Interviewer: This site on an MGMT family protein from Bacillota mixes greasy helical leucines with charged side chains and loop backbone. How does a nanobody cover the grease while satisfying the polar groups?

The target sequence is MEPKNPSEPSFAQRVEEALLQVPPGRVVTYGGLALLAGRPRAARAVGMLMARNPYGELLPCHRVVSASGELSSRSFRQEQARRLRAEGVEVVDFHVDLSRYGWDGRSRS

The starting nanobody is EVQLVESGGGTVQPGGSLRLSCEVSGTLFRKPSMGWDRQAPGKQRELVATIFSSGYTNYADSVKGRFAISRDKDKNTVYLEMNNLKPEDTAVYYCDVLQLDYRRRERYRSWGQGTQVTVSS

In silico complex, binder last:
């Protein structure tokens, strides 16, 4: 007998599903994804998931920034900036203005 | 293959209430984030409410405090409780899901056929 309720997603799966919802031209913080995934204090764990990203460009990891709007690690930030700019996001000195481009879950990709 | 079927629409007077349901059929291996959109005649489709896989919910400003999205934990069914309905809420309501197909390495969005909500004065 198959259960009526599908398997409960792991925290990693909840982060992936939330990130999938972030539309082009918008960014979310590590803390914002942690909140949407149900563990609001787990921003560091989200960062680790993004660094390990086995799905490459399938998940829009380039849309994830720090709480200050700073782009990610030094090795990725130039490529991240290029992808964000292609989506119409203004990037200055590897920072994004969260008041303009922050995503709060109220628009669709 | 995933199919979404909306139901529960109808005609009500201003101030009335309706409850929409969205049943998901087909193969769904985990509980995705889901939402409700609406489209009024001559207008663009707009987001109404989202329920994330964590249970976190968000709403459009125009419906906040009047609408409530929820999910049946035992089924892949999503509900939209609509209270204090206004003529401006008249639209076709669609539930939707954006999924990641890990096997095919594709993103895709699915909508149902929609259910009509009419609020007449």
């Amino acid at each position: 007998m198959e259960p009526k309720n599908p398997s409960e997603p792991s925290f990693a799966q909840r982060v992936e599903e939330a990130l999938l919802q972030v539309p082009p031209g918008r960014v979310v913080t590590y803390g914002g994804l942690a909140l949407l995934a149900g563990r609001p204090r787990a921003a560091r764990a989200v960062g680790m998931l993004m660094a390990r990203n086995p799905y490459g460009e399938l998940l829009p990891c380039h849309r994830v920034v720090s709480a200050s709007g700073e782009l990610s690690s030094r090795s990725f930030r130039q490529e991240q900036a290029r992808r964000l700019r292609a989506e119409g996001v203004e990037v200055v000195d590897f920072h994004v203005d969260l008041s303009r481009y922050g995503w709060d879950g109220r628009s669709r990709s | 293959e995933v199919q979404l079927v909306e139901s529960g629409g109808g005609t009500v007077q201003p101030g009335g209430s309706l409850r929409l349901s969205c049943e998901v059929s087909g193969t769904l291996f985990r509980k995705p984030s889901m939402g409700w959109d609406r489209q009024a005649p001559g207008k663009q489709r707009e987001l109404v409410a989202t329920i994330f896989s964590s249970g976190y919910t968000n709403y459009a400003d125009s419906v906040k405090g009047r609408f409530a999205i929820s999910r049946d934990k035992d089924k892949n069914t999503v509900y939209l409780e609509m209270n204090n309905l206004k003529p401006e809420d008249t639209a076709v309501y669609y539930c939707d899901v954006l999924q990641l197909d890990y096997r095919r390495r594709e993103r895709y969005r699915s909508w149902g056929q929609g259910t009509q909500v009419t609020v007449s004065s």

Designer: It has to match them patch by patch. All structures and outcomes here are computed predictions, untested by experiment. Numbering runs sequentially along each chain rather than by an antibody scheme. Mutations are always in the nanobody, and each mutant is compared with the working design, the best so far.

Interviewer: Quick check on F52T+Y56R: predicted gain, loss or wash?

Designer: A large loss. In CDR2, F52 rests against target A18, Q21, L36 and W103, and Y56 against target L35 and L36. The mutant has no reliable pose. Replacing both rings with polar groups probably strips the cover from that largely hydrophobic patch.

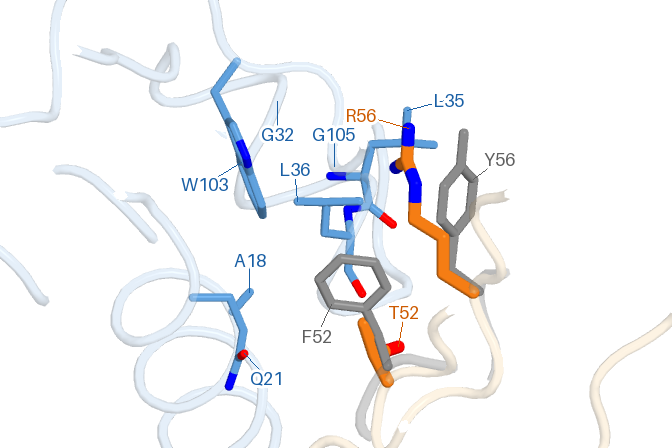
F52T+Y56R laid onto the earlier pose near target A18, L35, L36 and W103, with old side chains gray, new ones orange and target residues blue. Each close-up shows one of several predicted models, with close polar atoms joined by dashes; the text follows the consensus of the predictions, so the two can differ.

Interviewer: True or false: K31I+R103A is expected to cost binding.

Designer: True, and heavily. K31 in CDR1 forms a salt bridge with target E8, which isoleucine cannot make. Position 103 in CDR3 has no lasting contact either way. The lost bridge may matter, but the mutations aren't separated.

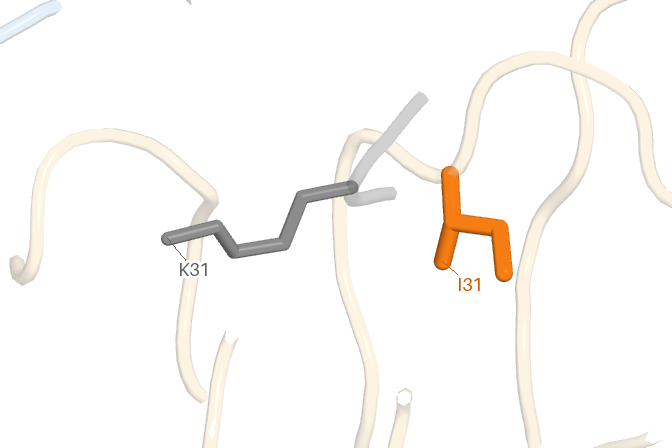
K31I, with the old binder laid onto the new pose and no target residue close enough to draw.

Interviewer: Is L100I+R107P predicted to bind better, worse or the same?

Designer: Much worse. In CDR3, L100 nestles among target L20, L58 and L59. Isoleucine keeps L20 but otherwise meets target E16 and E17, poor partners for a hydrocarbon. Proline at 107 still touches target L20, but the pose moves and the binder's R105 loses a hydrogen bond to the target backbone.

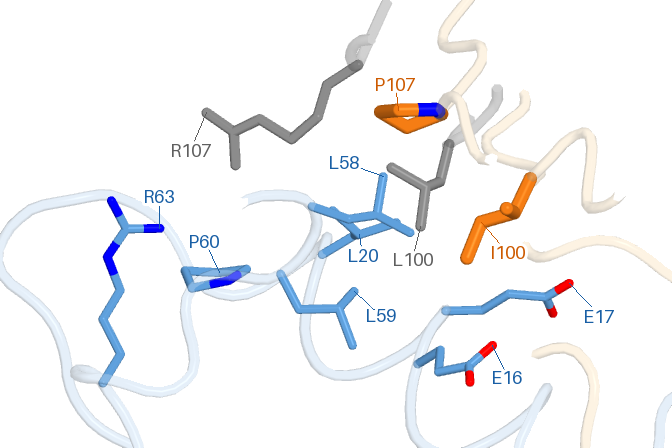
L100I+R107P near target E16, E17, L20, L58 and L59.

Interviewer: What does G35N do to predicted affinity?

Designer: It raises it, so this becomes the working design. The CDR1 glycine only grazes target R108, and asparagine grazes target Q21 as well. Such faint contacts don't explain the gain.

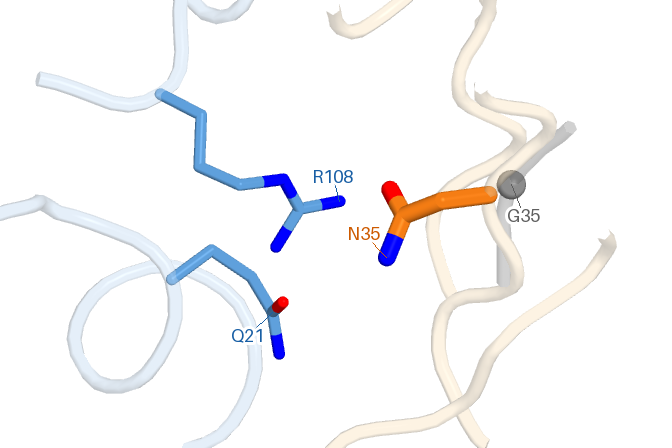
G35N beside target Q21 and R108.

Interviewer: Would switching to F52Y+L100W improve predicted binding?

Designer: No, it's a setback. Tyrosine keeps target A18 and L36, trading W103 for Q21. Tryptophan keeps target L58 and L59, trading Y55 for L20. The binder's R30 also lets go of target Q13. The bulkier indole may fit awkwardly, though either mutation could be responsible.

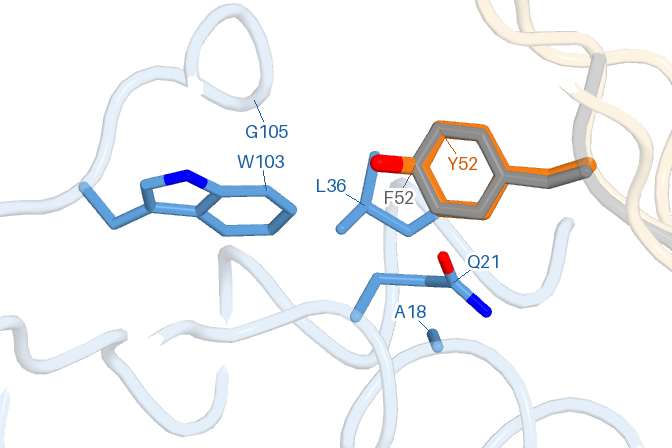
F52Y near target A18, Q21, L36 and W103.

Interviewer: N58F+R105V: gain, loss or wash?

Designer: A predicted loss. N58 in CDR2 hydrogen-bonds to the backbone of target D104, and R105 in CDR3 to that of target P54. The replacements keep the packing, but neither side chain can donate a hydrogen bond, which plausibly accounts for the drop.

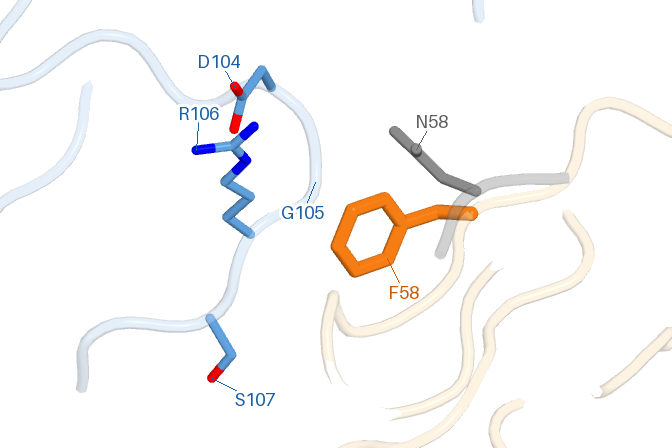
N58F against target D104, G105 and R106.

Interviewer: True or false: N35D should weaken binding.

Designer: True, in the model. Where asparagine only brushes target Q21 and R108, aspartate forms a salt bridge with R108. Perhaps that doesn't repay the cost of pulling a charge out of water.

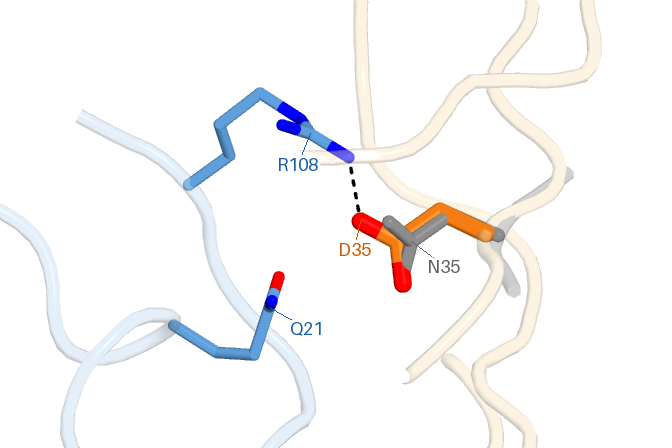
N35D beside target Q21 and R108.

Interviewer: Is Y56T better, worse or the same?

Designer: Predicted binding is about the same, so the working design stays. Threonine gives up the ring's contact with target L35, but still touches target L36 and hydrogen-bonds to its backbone, which may compensate.

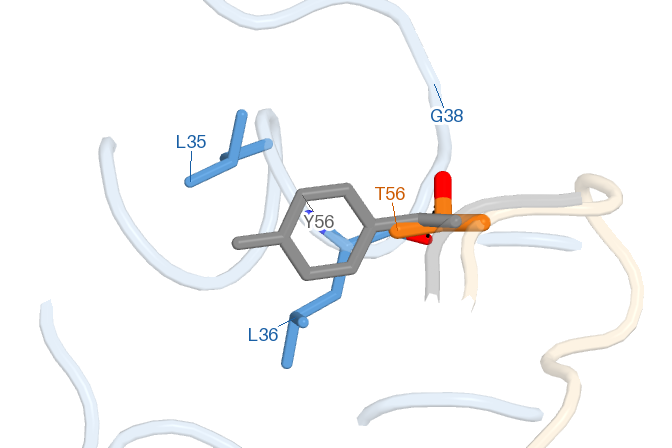
Y56T near target L35, L36 and G38.

Interviewer: What does F52Y+Y56F do to affinity?

Designer: It raises predicted affinity, and both mutations join G35N in the working design. Y52 again trades target W103 for Q21. F56 keeps target L35 and L36 and extends to G38, S107 and R108. The pose shifts, with the binder's N35 now hydrogen-bonding to target Q21 and its R30 pairing with target E17. Relocating the hydroxyl may suit the polar glutamine and the greasy leucines alike, but neither mutation appears alone.

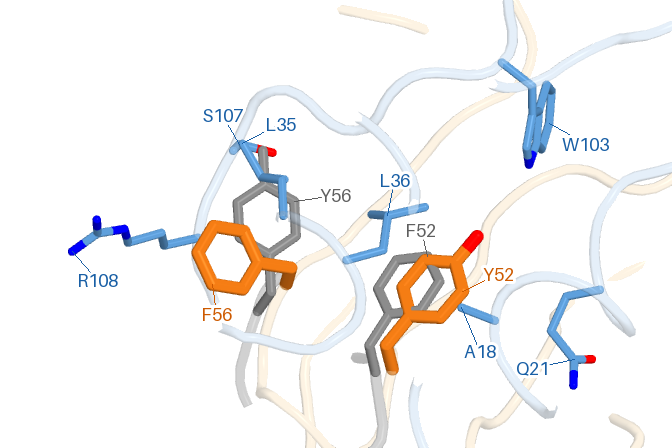
F52Y+Y56F among target A18, Q21, L35, L36, S107 and R108.

Interviewer: Would adopting F29P be an improvement?

Designer: No, a predicted step back. The backbone of F29 in CDR1 hydrogen-bonds to target S7, while proline makes no lasting contact. Its missing amide hydrogen or its rigidity could be the reason.

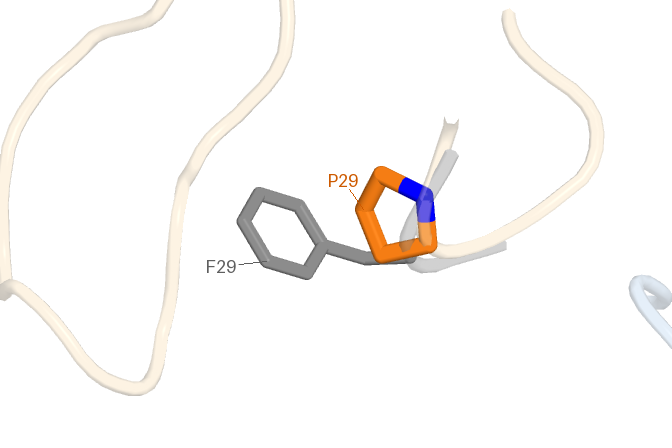
F29P, with no target residue close enough to draw.

Interviewer: Gain, loss or wash for I51N?

Designer: A predicted loss. I51 in CDR2 merely brushes target S109, and asparagine holds no contact. Framework L47 also leaves target P23 and W103 for R108. The effect looks indirect, perhaps through the nanobody's own packing.

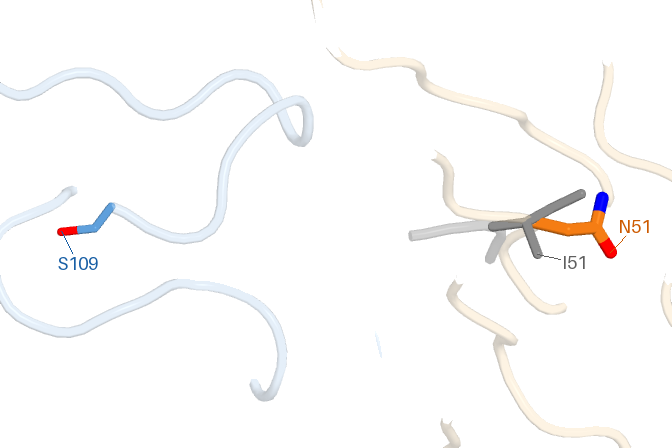
I51N near target S109.

Interviewer: True or false: N35D+L100F costs predicted binding.

Designer: True, by a wide margin. Aspartate exchanges the hydrogen bond with target Q21 for a salt bridge with target R108. Phenylalanine keeps target L20 and L58 but swaps L59 for Y55, and the pose moves. N35D is unfavorable alone in an earlier design, so the ring's share is unclear.

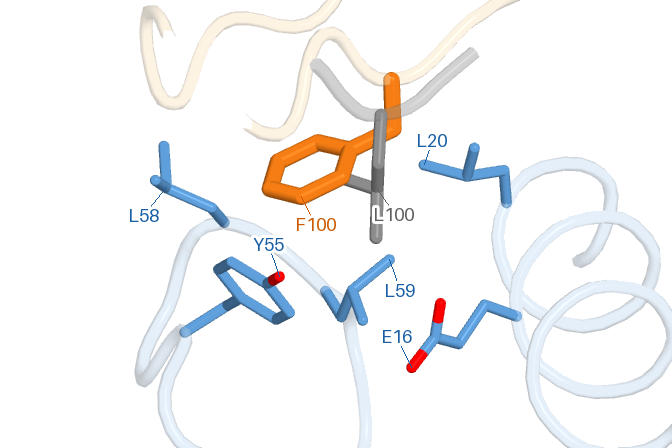
L100F among target L20, Y55, L58 and L59.

Interviewer: Does S54P come out better, worse or the same?

Designer: Far worse, as modelled. S54 in CDR2 hydrogen-bonds to the backbone of target L36 and touches target A37. Proline contacts both, plus target R14 and G38, but loses the bond, and the pose changes. Extra packing apparently cannot replace that polar anchor.

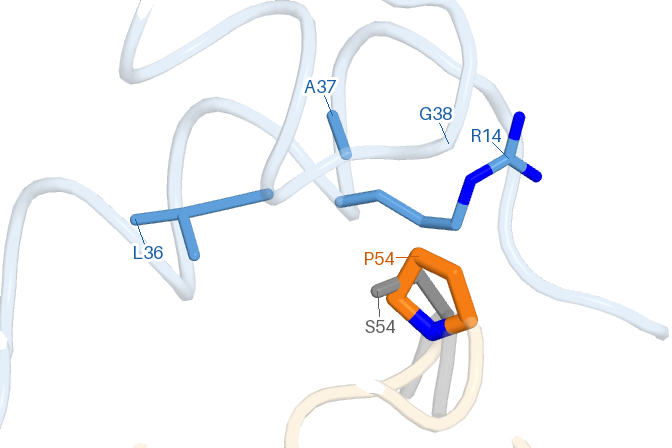
S54P near target R14, L36, A37 and G38.

Interviewer: How does S33G affect affinity?

Designer: Predicted affinity falls sharply. S33 in CDR1 lies against target Q21, whereas glycine makes a backbone hydrogen bond to target E17. The binder shifts, and its R30 and K31 lose their links to target E17 and S7. Glycine may leave the loop too loose.

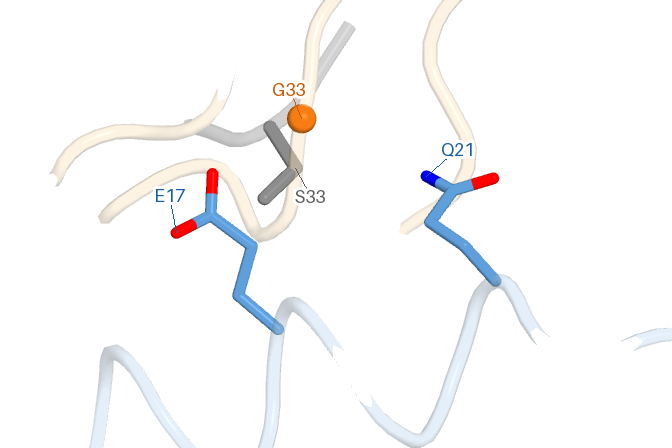
S33G beside target E17 and Q21.

Interviewer: Would moving to L98F improve things?

Designer: No, it's a large predicted setback. At this CDR3 position, both residues touch target L20 and bond to target Q21 through their backbone. Yet the pose shifts, and contacts with target P9, P23 and R108 go elsewhere in the interface. The ring may be too bulky to seat the same way.

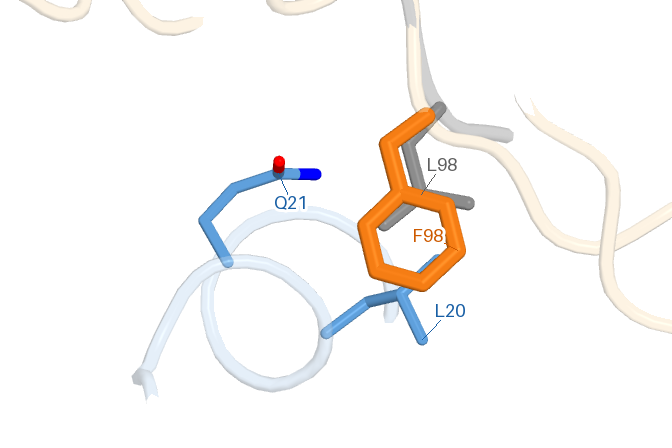
L98F against target L20 and Q21.

Interviewer: Quick check on N35V: gain, loss or wash?

Designer: A large predicted loss. Valine cannot make asparagine's hydrogen bond to target Q21 and only skims Q21 and R108, while the binder repositions. Taken with glycine and aspartate, this suggests the position prefers a neutral polar side chain.

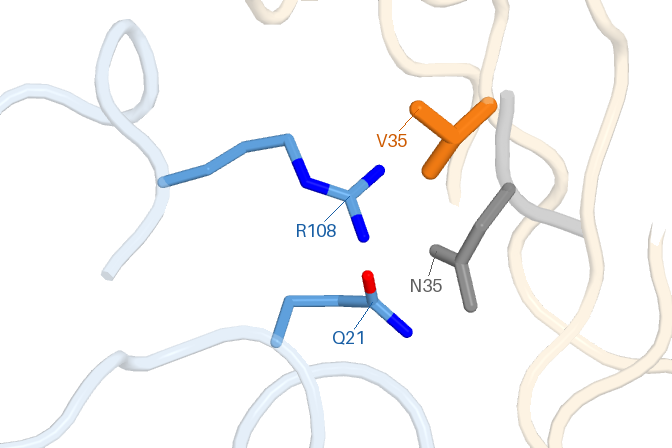
N35V beside target Q21 and R108.

Interviewer: True or false: Y52E+R105N is expected to sacrifice binding.

Designer: True, severely, and no dependable pose emerges. Y52 covers target A18, Q21 and L36, while R105 touches target Y55 and bonds to the backbone of target P54. Glutamate probably suits the mostly nonpolar patch badly, and asparagine may be too short to do the arginine's job.

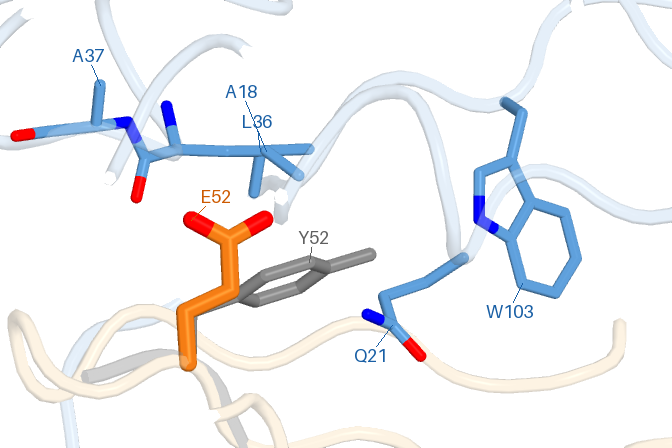
Y52E laid onto the earlier pose near target A18, Q21, L36 and W103.

Interviewer: Is L28Y+F56D better, worse or the same?

Designer: Much worse in the prediction, with no trustworthy pose. L28 in CDR1 only grazes target P6, whereas F56 spreads over target L35, L36 and nearby loops. A charge against those leucines is the likelier cause, though it isn't isolated.

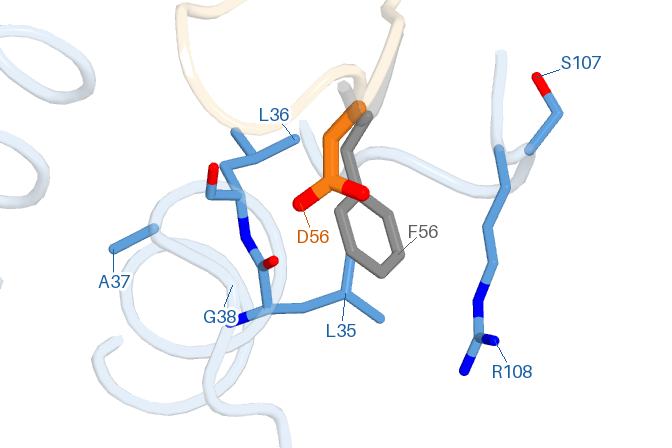
F56D laid onto the earlier pose near target L35, L36, G38, S107 and R108.

Interviewer: Which design comes out on top?

Designer: G35N+F52Y+Y56F, predicted to bind far better than the start, with a confidently modelled interface.

Its sequence is EVQLVESGGGTVQPGGSLRLSCEVSGTLFRKPSMNWDRQAPGKQRELVATIYSSGFTNYADSVKGRFAISRDKDKNTVYLEMNNLKPEDTAVYYCDVLQLDYRRRERYRSWGQGTQVTVSS

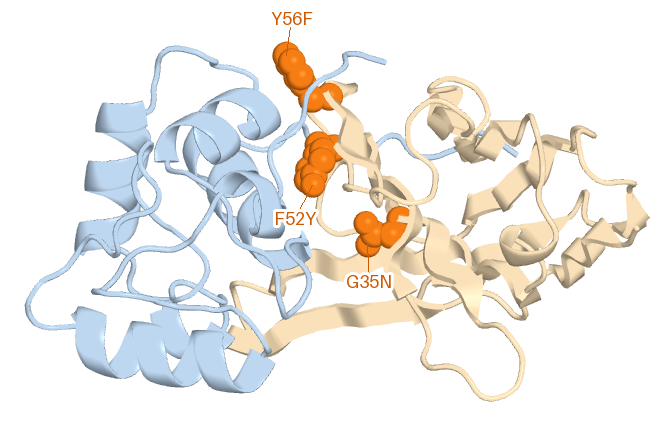
The whole final complex, with the target pale blue, the binder pale orange and side chains that differ from the start as orange spheres.

Interviewer: What does this target want from a binder?

Designer: The predictions favor covering two greasy patches. Around target A18, L35 and L36, they favor tyrosine at binder position 52 with phenylalanine at 56, although threonine at 56 is tolerated in an earlier design. Around target L20, L58 and L59, they favor leucines at binder positions 98 and 100.

Polar contacts complete the fit. The favored design sets N35 and S33 against target Q21, pairs R30 with target E17, and uses CDR1 backbone to hold target S7. Its S54, N58 and R105 hydrogen-bond to the target's backbone.

The predictions argue against aspartate or valine at 35, a ring at 98, proline at 29 or 54, glycine at 33 and asparagine at 51. Charges at 52 or 56 and replacements for L100 also look risky, though that evidence comes only from paired mutations.